# Mutating a minibinder against an Enterococcus DUF86 protein

The starting design is a 94-residue minibinder that rests its first and fourth helices against a DUF86 domain-containing protein from Enterococcus.

Target: MIGMKEQLALTRILTLIEQIDGTVTRFGDGLSIFQSDVDFQNSVAFSLVQIGETVRNDLSQEFKEKYNAVQWDGYRMLRNALAHEYSQMDFEYLWESTKNPMNELRDYCQHILKENRN

Starting design: SRRLPRRQMRRILKQGIIFLFIEYPDPSSAFIQQLEDIVDDNFGEDDEEEITPDQLLDIVLDGLAPYIEENPGEGARAHKRALERIIRKAFARA

Backbone model:
Amino acid sequence: MIGMKEQLALTRILTLIEQIDGTVTRFGDGLSIFQSDVDFQNSVAFSLVQIGETVRNDLSQEFKEKYNAVQWDGYRMLRNALAHEYSQMDFEYLWESTKNPMNELRDYCQHILKENRN
Amino acid sequence: SRRLPRRQMRRILKQGIIFLFIEYPDPSSAFIQQLEDIVDDNFGEDDEEEITPDQLLDIVLDGLAPYIEENPGEGARAHKRALERIIRKAFARA
Repeated sequence: MIGMKEQLALTRILTLIEQIDGTVTRFGDGLSIFQSDVDFQNSVAFSLVQIGETVRNDLSQEFKEKYNAVQWDGYRMLRNALAHEYSQMDFEYLWESTKNPMNELRDYCQHILKENRN
Repeated sequence: SRRLPRRQMRRILKQGIIFLFIEYPDPSSAFIQQLEDIVDDNFGEDDEEEITPDQLLDIVLDGLAPYIEENPGEGARAHKRALERIIRKAFARA
């Protein structure tokens, strides 16, 4: 069972994933496009920063241990790297994080919310 | 063949750890902790000695020996292969 804070956090993560999907659609679904366009990079990176911030602030350790099919702390760690080492970020890895891992994050957040409807 | 200063290994490995953690749905926390320990034990911020990707792999695989001994299956081999790809990619991009 999850509290209101965690339900809102999952909903916010889903909104941010939608923003990433929309950004990919707007700029083009391709690594070479992503690597050559600073605005594309910045938009995706900022959404990932917000996802990691939400994980850091709003998901309890108990929640992360119970719902462990996603490695939540990976997103918090990514947020820290984006905040402090952005100029040295490997944008190919960042791009890959928007593919299958993002789909798994989306699906799992939706699953948790469905399981915990009040 | 390409060489990079040891001080860059901390950044390379920490970014690699993040993407291994996100990419693999069930990475062992012991694997991640061993990688973090290797980084902290072997790479300072001011180390100017240059090393090759093979030298970095030797350091990392030596540090992972306890994890591999405890996890003899395909999972540990997959983590090793992913880590090798990450390291070689980082040197190629430099």

On binder helix 1, I18, F19 and I22 cover a hydrophobic patch around target L78, while Q15 hydrogen-bonds to the target backbone. Helix 4 meets target Y93 and the acidic D90 and E92. All structures and outcomes here are computed, and none has been confirmed by experiment.

Each mutation is made in the binder's parent sequence, the best design so far, which changes only where stated.

## I to R at position 18

Does this mutation compromise binding?

Prediction: Yes, modelled binding suffers. I18 lies against target M77 and L78, whereas the mutant cannot be placed reliably. A charge probably suits these greasy neighbours poorly.

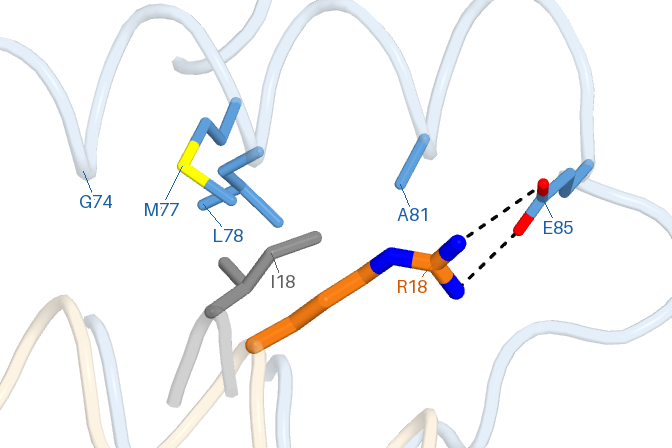
I to R at position 18 near target M77 and L78, with the old side chain gray, the new orange and target residues blue. Throughout, dashed lines are the polar contacts of just the one model drawn; the description keeps to bonds found in a majority of the models.

## F to G at position 19

Would you expect this to improve, impair or maintain binding?

Prediction: It likely impairs it. F19 touches target L78, M89, Y93 and L94. Glycine has no side chain to fill that space, and no dependable pose emerges.

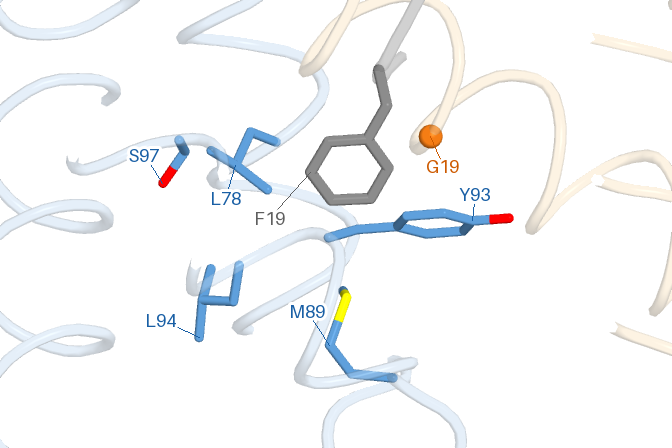
F to G at position 19, beside target L78, M89, Y93 and L94.

## P to H at position 25, K to N at position 89

Is this mutant an improvement over the parent sequence?

Prediction: No, it's a step backward. The P25 backbone hydrogen-bonds to target Q71, and K89 forms salt bridges with target D90 and E92. The mutant's placement is uncertain, and either mutation could be responsible.

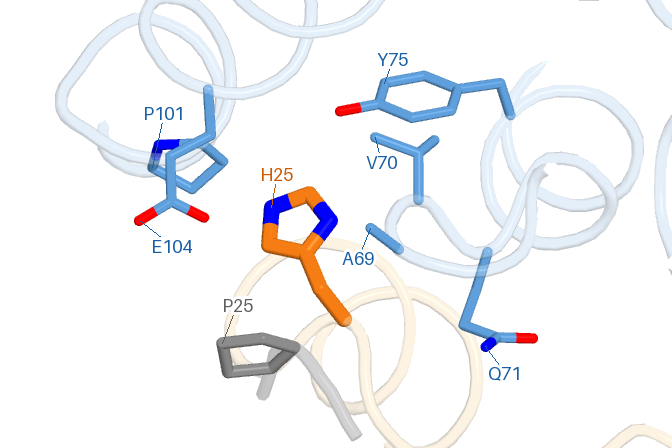
P to H at position 25, near target V70 and Q71.

## A to V at position 76

Does this mutant bind less well than the parent sequence?

Prediction: No, about as well. Neither side chain makes lasting target contact from this part of helix 4.

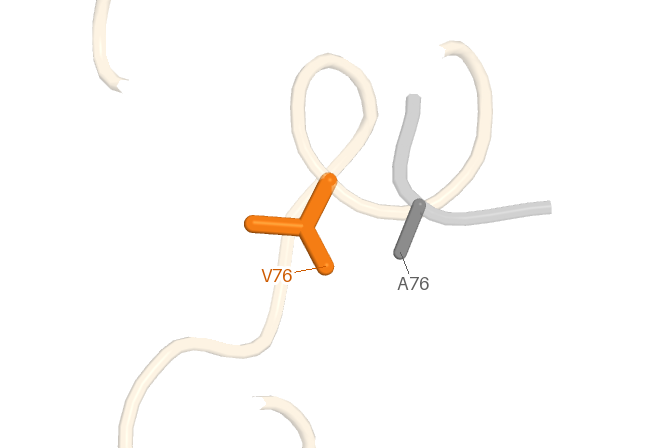
A to V at position 76, with no target residue close enough to draw.

## F to D at position 19

Does aspartate here compromise binding?

Prediction: Yes, expected binding weakens, and the mutant finds no convincing pose. A short, charged side chain is probably a poor substitute for a ring beside target L78 and L94.

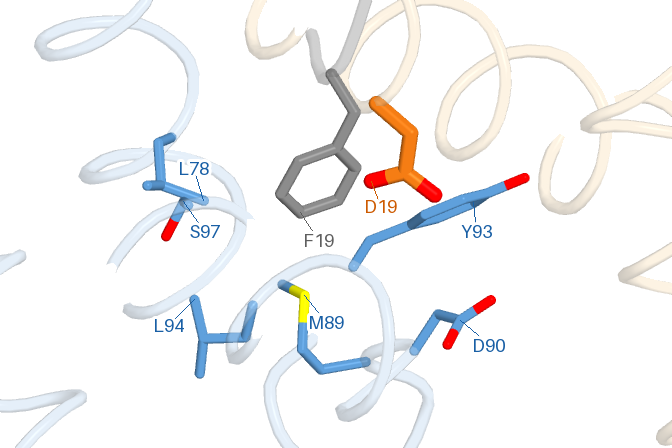
F to D at position 19, laid onto the earlier design's pose near target L78 and L94.

## F to A at position 21

Will this improve, impair or maintain binding?

Prediction: It likely improves it greatly. F21 touches target Q71, G74 and M77; alanine keeps only Q71. The backbone hydrogen bond to Q71 passes from binder P25 to P27, while binder I32 reaches Q71 and binder E36 reaches M77. Removing the ring may let helix 2 settle closer. This becomes the parent sequence.

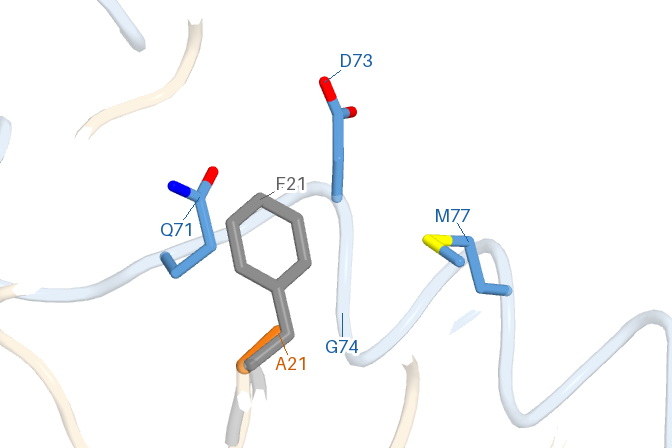
F to A at position 21, beside target Q71, G74 and M77.

## P to A at position 27, K to A at position 89

Does this pair improve on the parent sequence?

Prediction: Yes, by a wide margin. A27 keeps the backbone bond to target Q71. Position 89 gives up target E92 and Y93, while binder A90 gains Y93. These contacts do not readily explain the gain, and neither mutation can take sole credit. Both are carried forward.

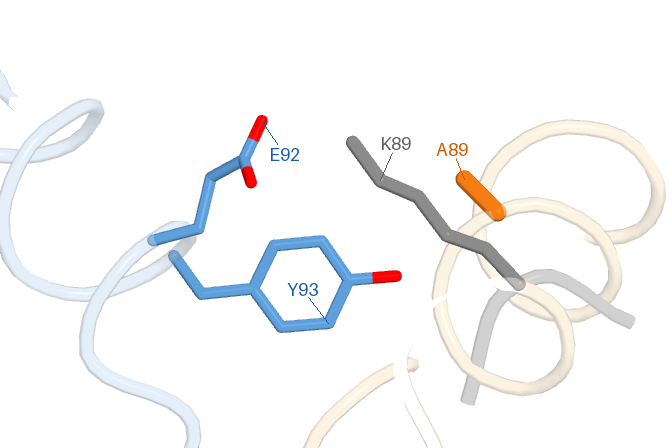
K to A at position 89, near target E92 and Y93.

## F to W at position 19, I to V at position 86

Does this mutant bind less well than the parent sequence?

Prediction: Yes, far less well. W19 loses the contacts F19 makes with target M89 and S97. V86 only grazes target Y93, where I86 offers packing and a backbone hydrogen bond. The larger ring, the shorter branch or both may spoil the fit.

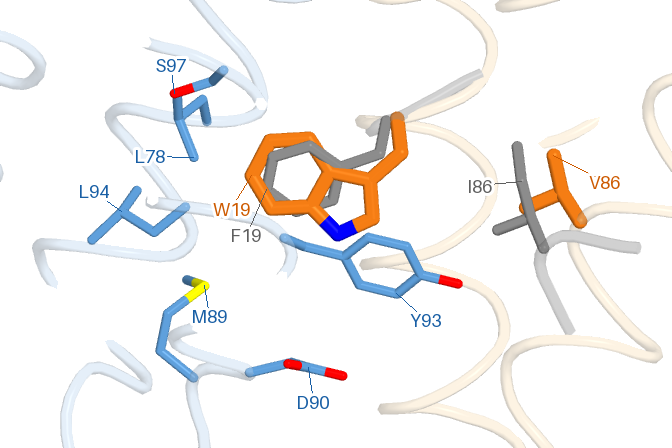
F to W at position 19 and I to V at position 86, around target M89 and Y93.

## Q to D at position 15

Is binding compromised by this mutation?

Prediction: Yes, severely. Q15 hydrogen-bonds to the backbone of target Q88 and D90 and touches M89. Of these, aspartate keeps only D90, and binder R11 also loses its bond to Q88. Glutamine's reach and hydrogen-donating amide probably matter.

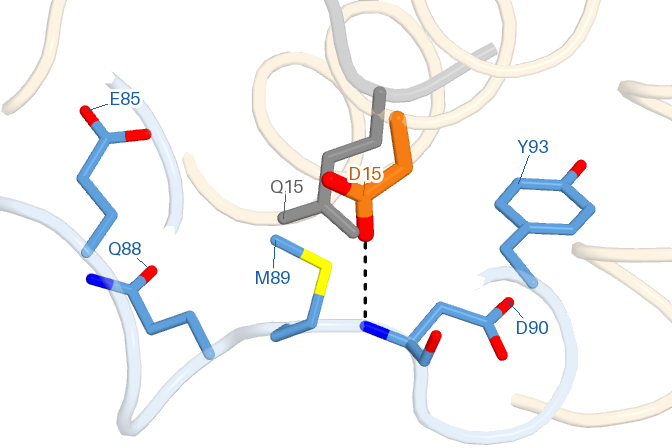
Q to D at position 15, beside target Q88, M89 and D90.

## R to L at position 93

Would leucine improve, impair or maintain binding?

Prediction: It likely impairs it sharply. Binder R93 forms salt bridges with target D90 and E92. Leucine cannot pair with these acids and holds no steady contact.

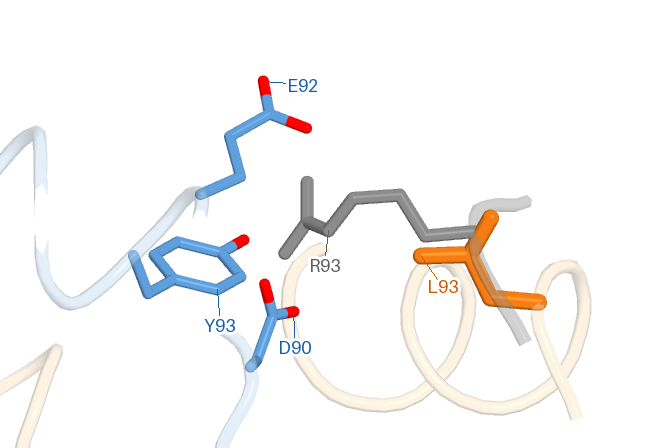
R to L at position 93, near target D90, E92 and Y93.

## F to V at position 19, I to L at position 86

Is this mutant better than the parent sequence?

Prediction: No, it's worse. L86 preserves the contacts with target Y93, but V19 reaches only that tyrosine. Lost packing at position 19 is the likelier cause, though it is not isolated.

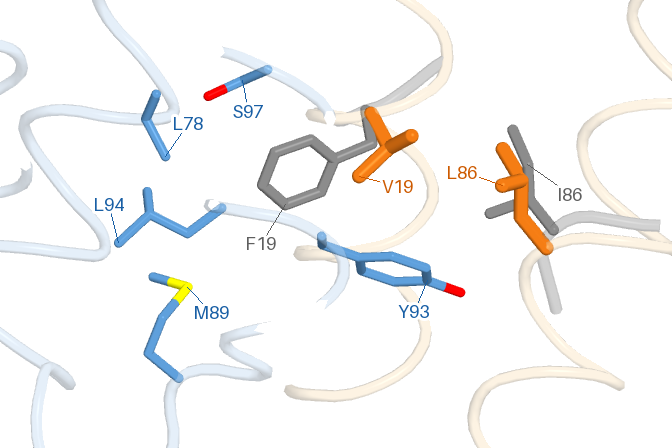
F to V at position 19 and I to L at position 86, near target L78 and Y93.

## A to I at position 90

Does this mutant bind less well than the parent sequence?

Prediction: No, it is expected to bind better. Isoleucine keeps target Y93 and adds D90, plausibly filling spare room. Binder I17, E23 and E36 gain contacts with target M77, Y93 and R76 respectively, although binder R11 and I86 lose hydrogen bonds. This becomes the parent sequence.

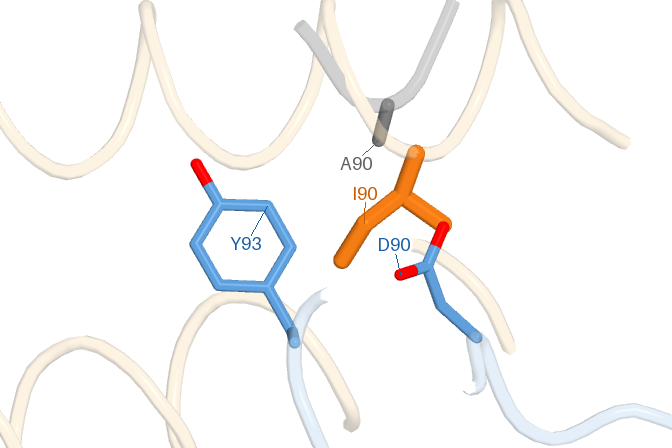
A to I at position 90, beside target D90 and Y93.

## S to Q at position 28

Does this loop mutation compromise binding?

Prediction: No, modelled binding is intact. Both side chains merely brush target Q71, and losing binder S29's hydrogen bond to it has no evident cost.

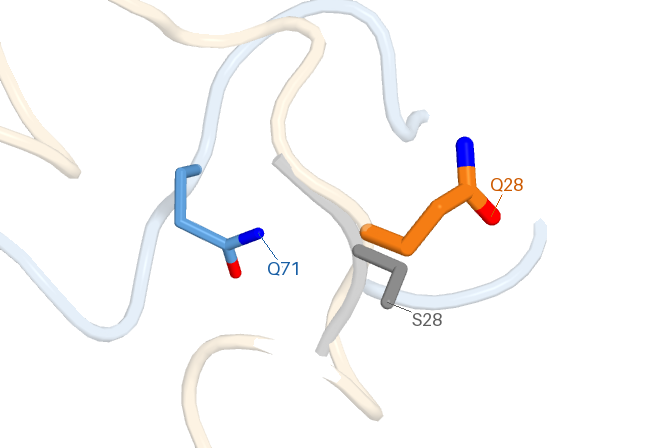
S to Q at position 28, near target Q71.

## F to I at position 19, I to Y at position 22

Will this pair improve, impair or maintain binding?

Prediction: It likely impairs it. I19 retains only target Y93. Y22 gains a hydrogen bond to target S97 but leaves G74 and L78, and binder Q15 loses its bonds to the target backbone. Together the mutations may unseat helix 1.

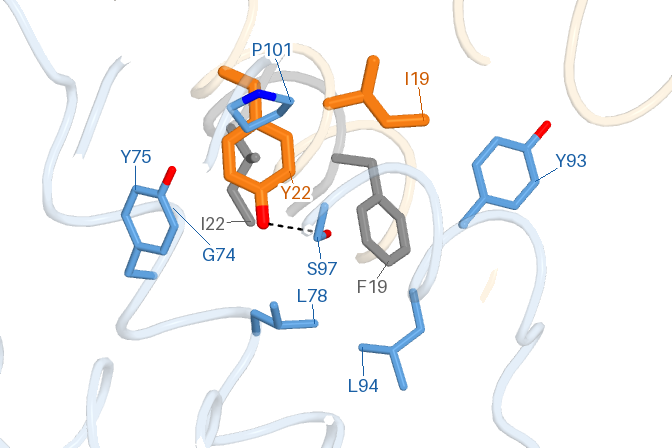
I to Y at position 22 and F to I at position 19, near target L78, Y93 and S97.

## I to V at position 17, A to K at position 89

Is this an improvement over the parent sequence?

Prediction: No, it's on par. V17 still touches target M77, and K89 lies against target Y93 without a salt bridge. Alanine therefore seems dispensable at position 89 here.

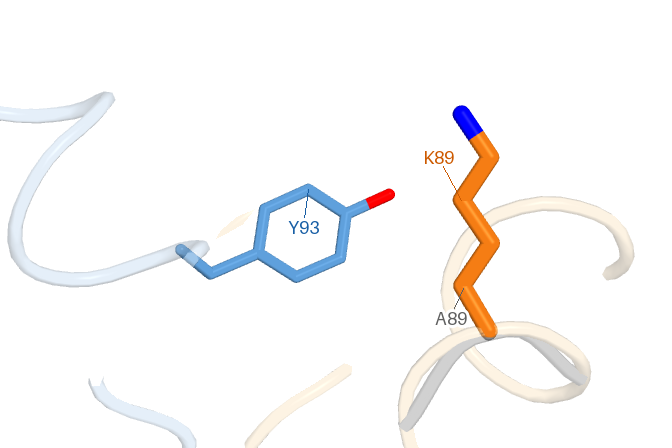
A to K at position 89, beside target Y93.

## R to K at position 93

Does the lysine mutant bind less well?

Prediction: No, about equally well. Lysine keeps the salt bridges with target D90 and E92, suggesting that positive charge is the main requirement.

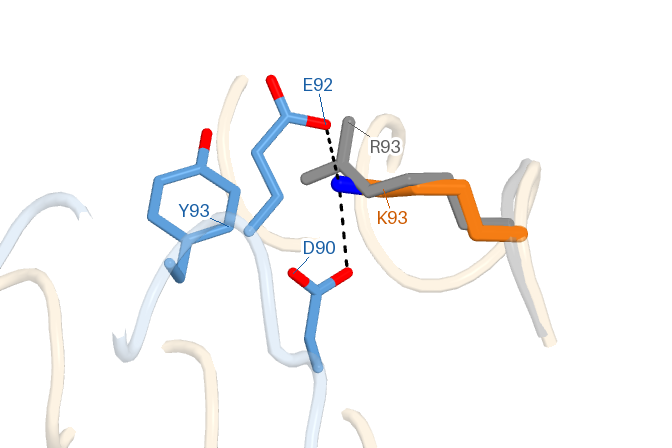
R to K at position 93, near target D90 and E92.

## K to N at position 14, A to R at position 89

Do these mutations compromise binding?

Prediction: No, computed binding holds. N14 drops a salt bridge with target E85, while R89 adds a hydrogen bond to target Y93. The effects may be small or may cancel.

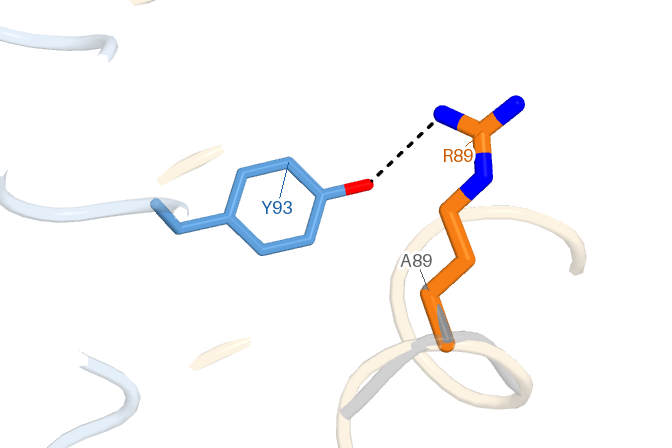
A to R at position 89, beside target Y93.

## P to H at position 25, R to N at position 93

Would you expect improved, impaired or maintained binding?

Prediction: Likely impaired. H25 adds a hydrogen bond to target E104, but N93 trades the salt bridges for a hydrogen bond to target D90. Lost charge would fit the leucine and lysine results, though histidine may contribute.

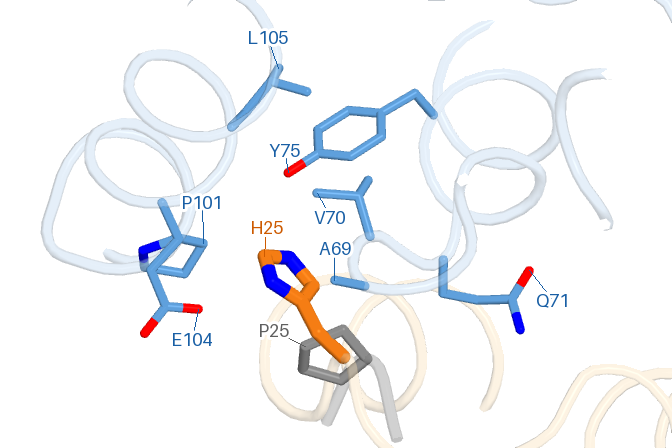
P to H at position 25, near target V70 and E104.

## F to Q at position 19

Does glutamine improve on the parent sequence?

Prediction: No, it's a step backward. Q19 keeps target Y93 but loses L78, M89 and L94. A polar amide probably cannot replace the ring's broad hydrophobic face.

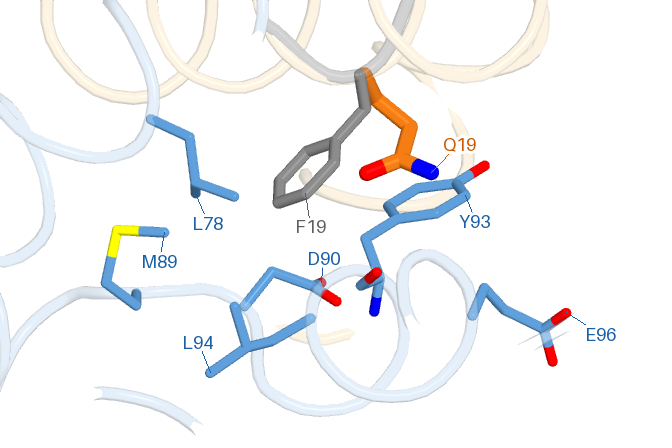
F to Q at position 19, near target L78, M89, Y93 and L94.

## What this target wants from a binder

The best design carries F to A at position 21, P to A at position 27, K to A at position 89 and A to I at position 90. Its predicted binding is far better than the starting design's.

Best design: SRRLPRRQMRRILKQGIIFLAIEYPDASSAFIQQLEDIVDDNFGEDDEEEITPDQLLDIVLDGLAPYIEENPGEGARAHKRALERIIRAIFARA

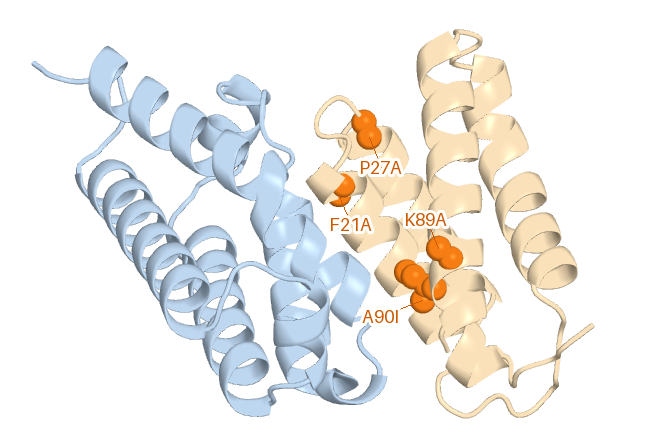
The final complex, with the target pale blue, the binder pale orange and side chains that differ from the start as orange spheres.

On binder helix 1, the predictions favor hydrophobic I18, F19 and I22 around target L78, glutamine at position 15 to bond with the target backbone, and a small residue at position 21. On helix 4, they favor isoleucine over alanine at position 90, against target Y93, and arginine or lysine at position 93, facing target D90 and E92. Binder positions 28, 76 and 89 appear more tolerant.

They disfavor arginine at position 18, aspartate at 15, a bulky ring at 21 and an uncharged residue at 93. Every mutant that replaces F19, alone or with another mutation, fares worse.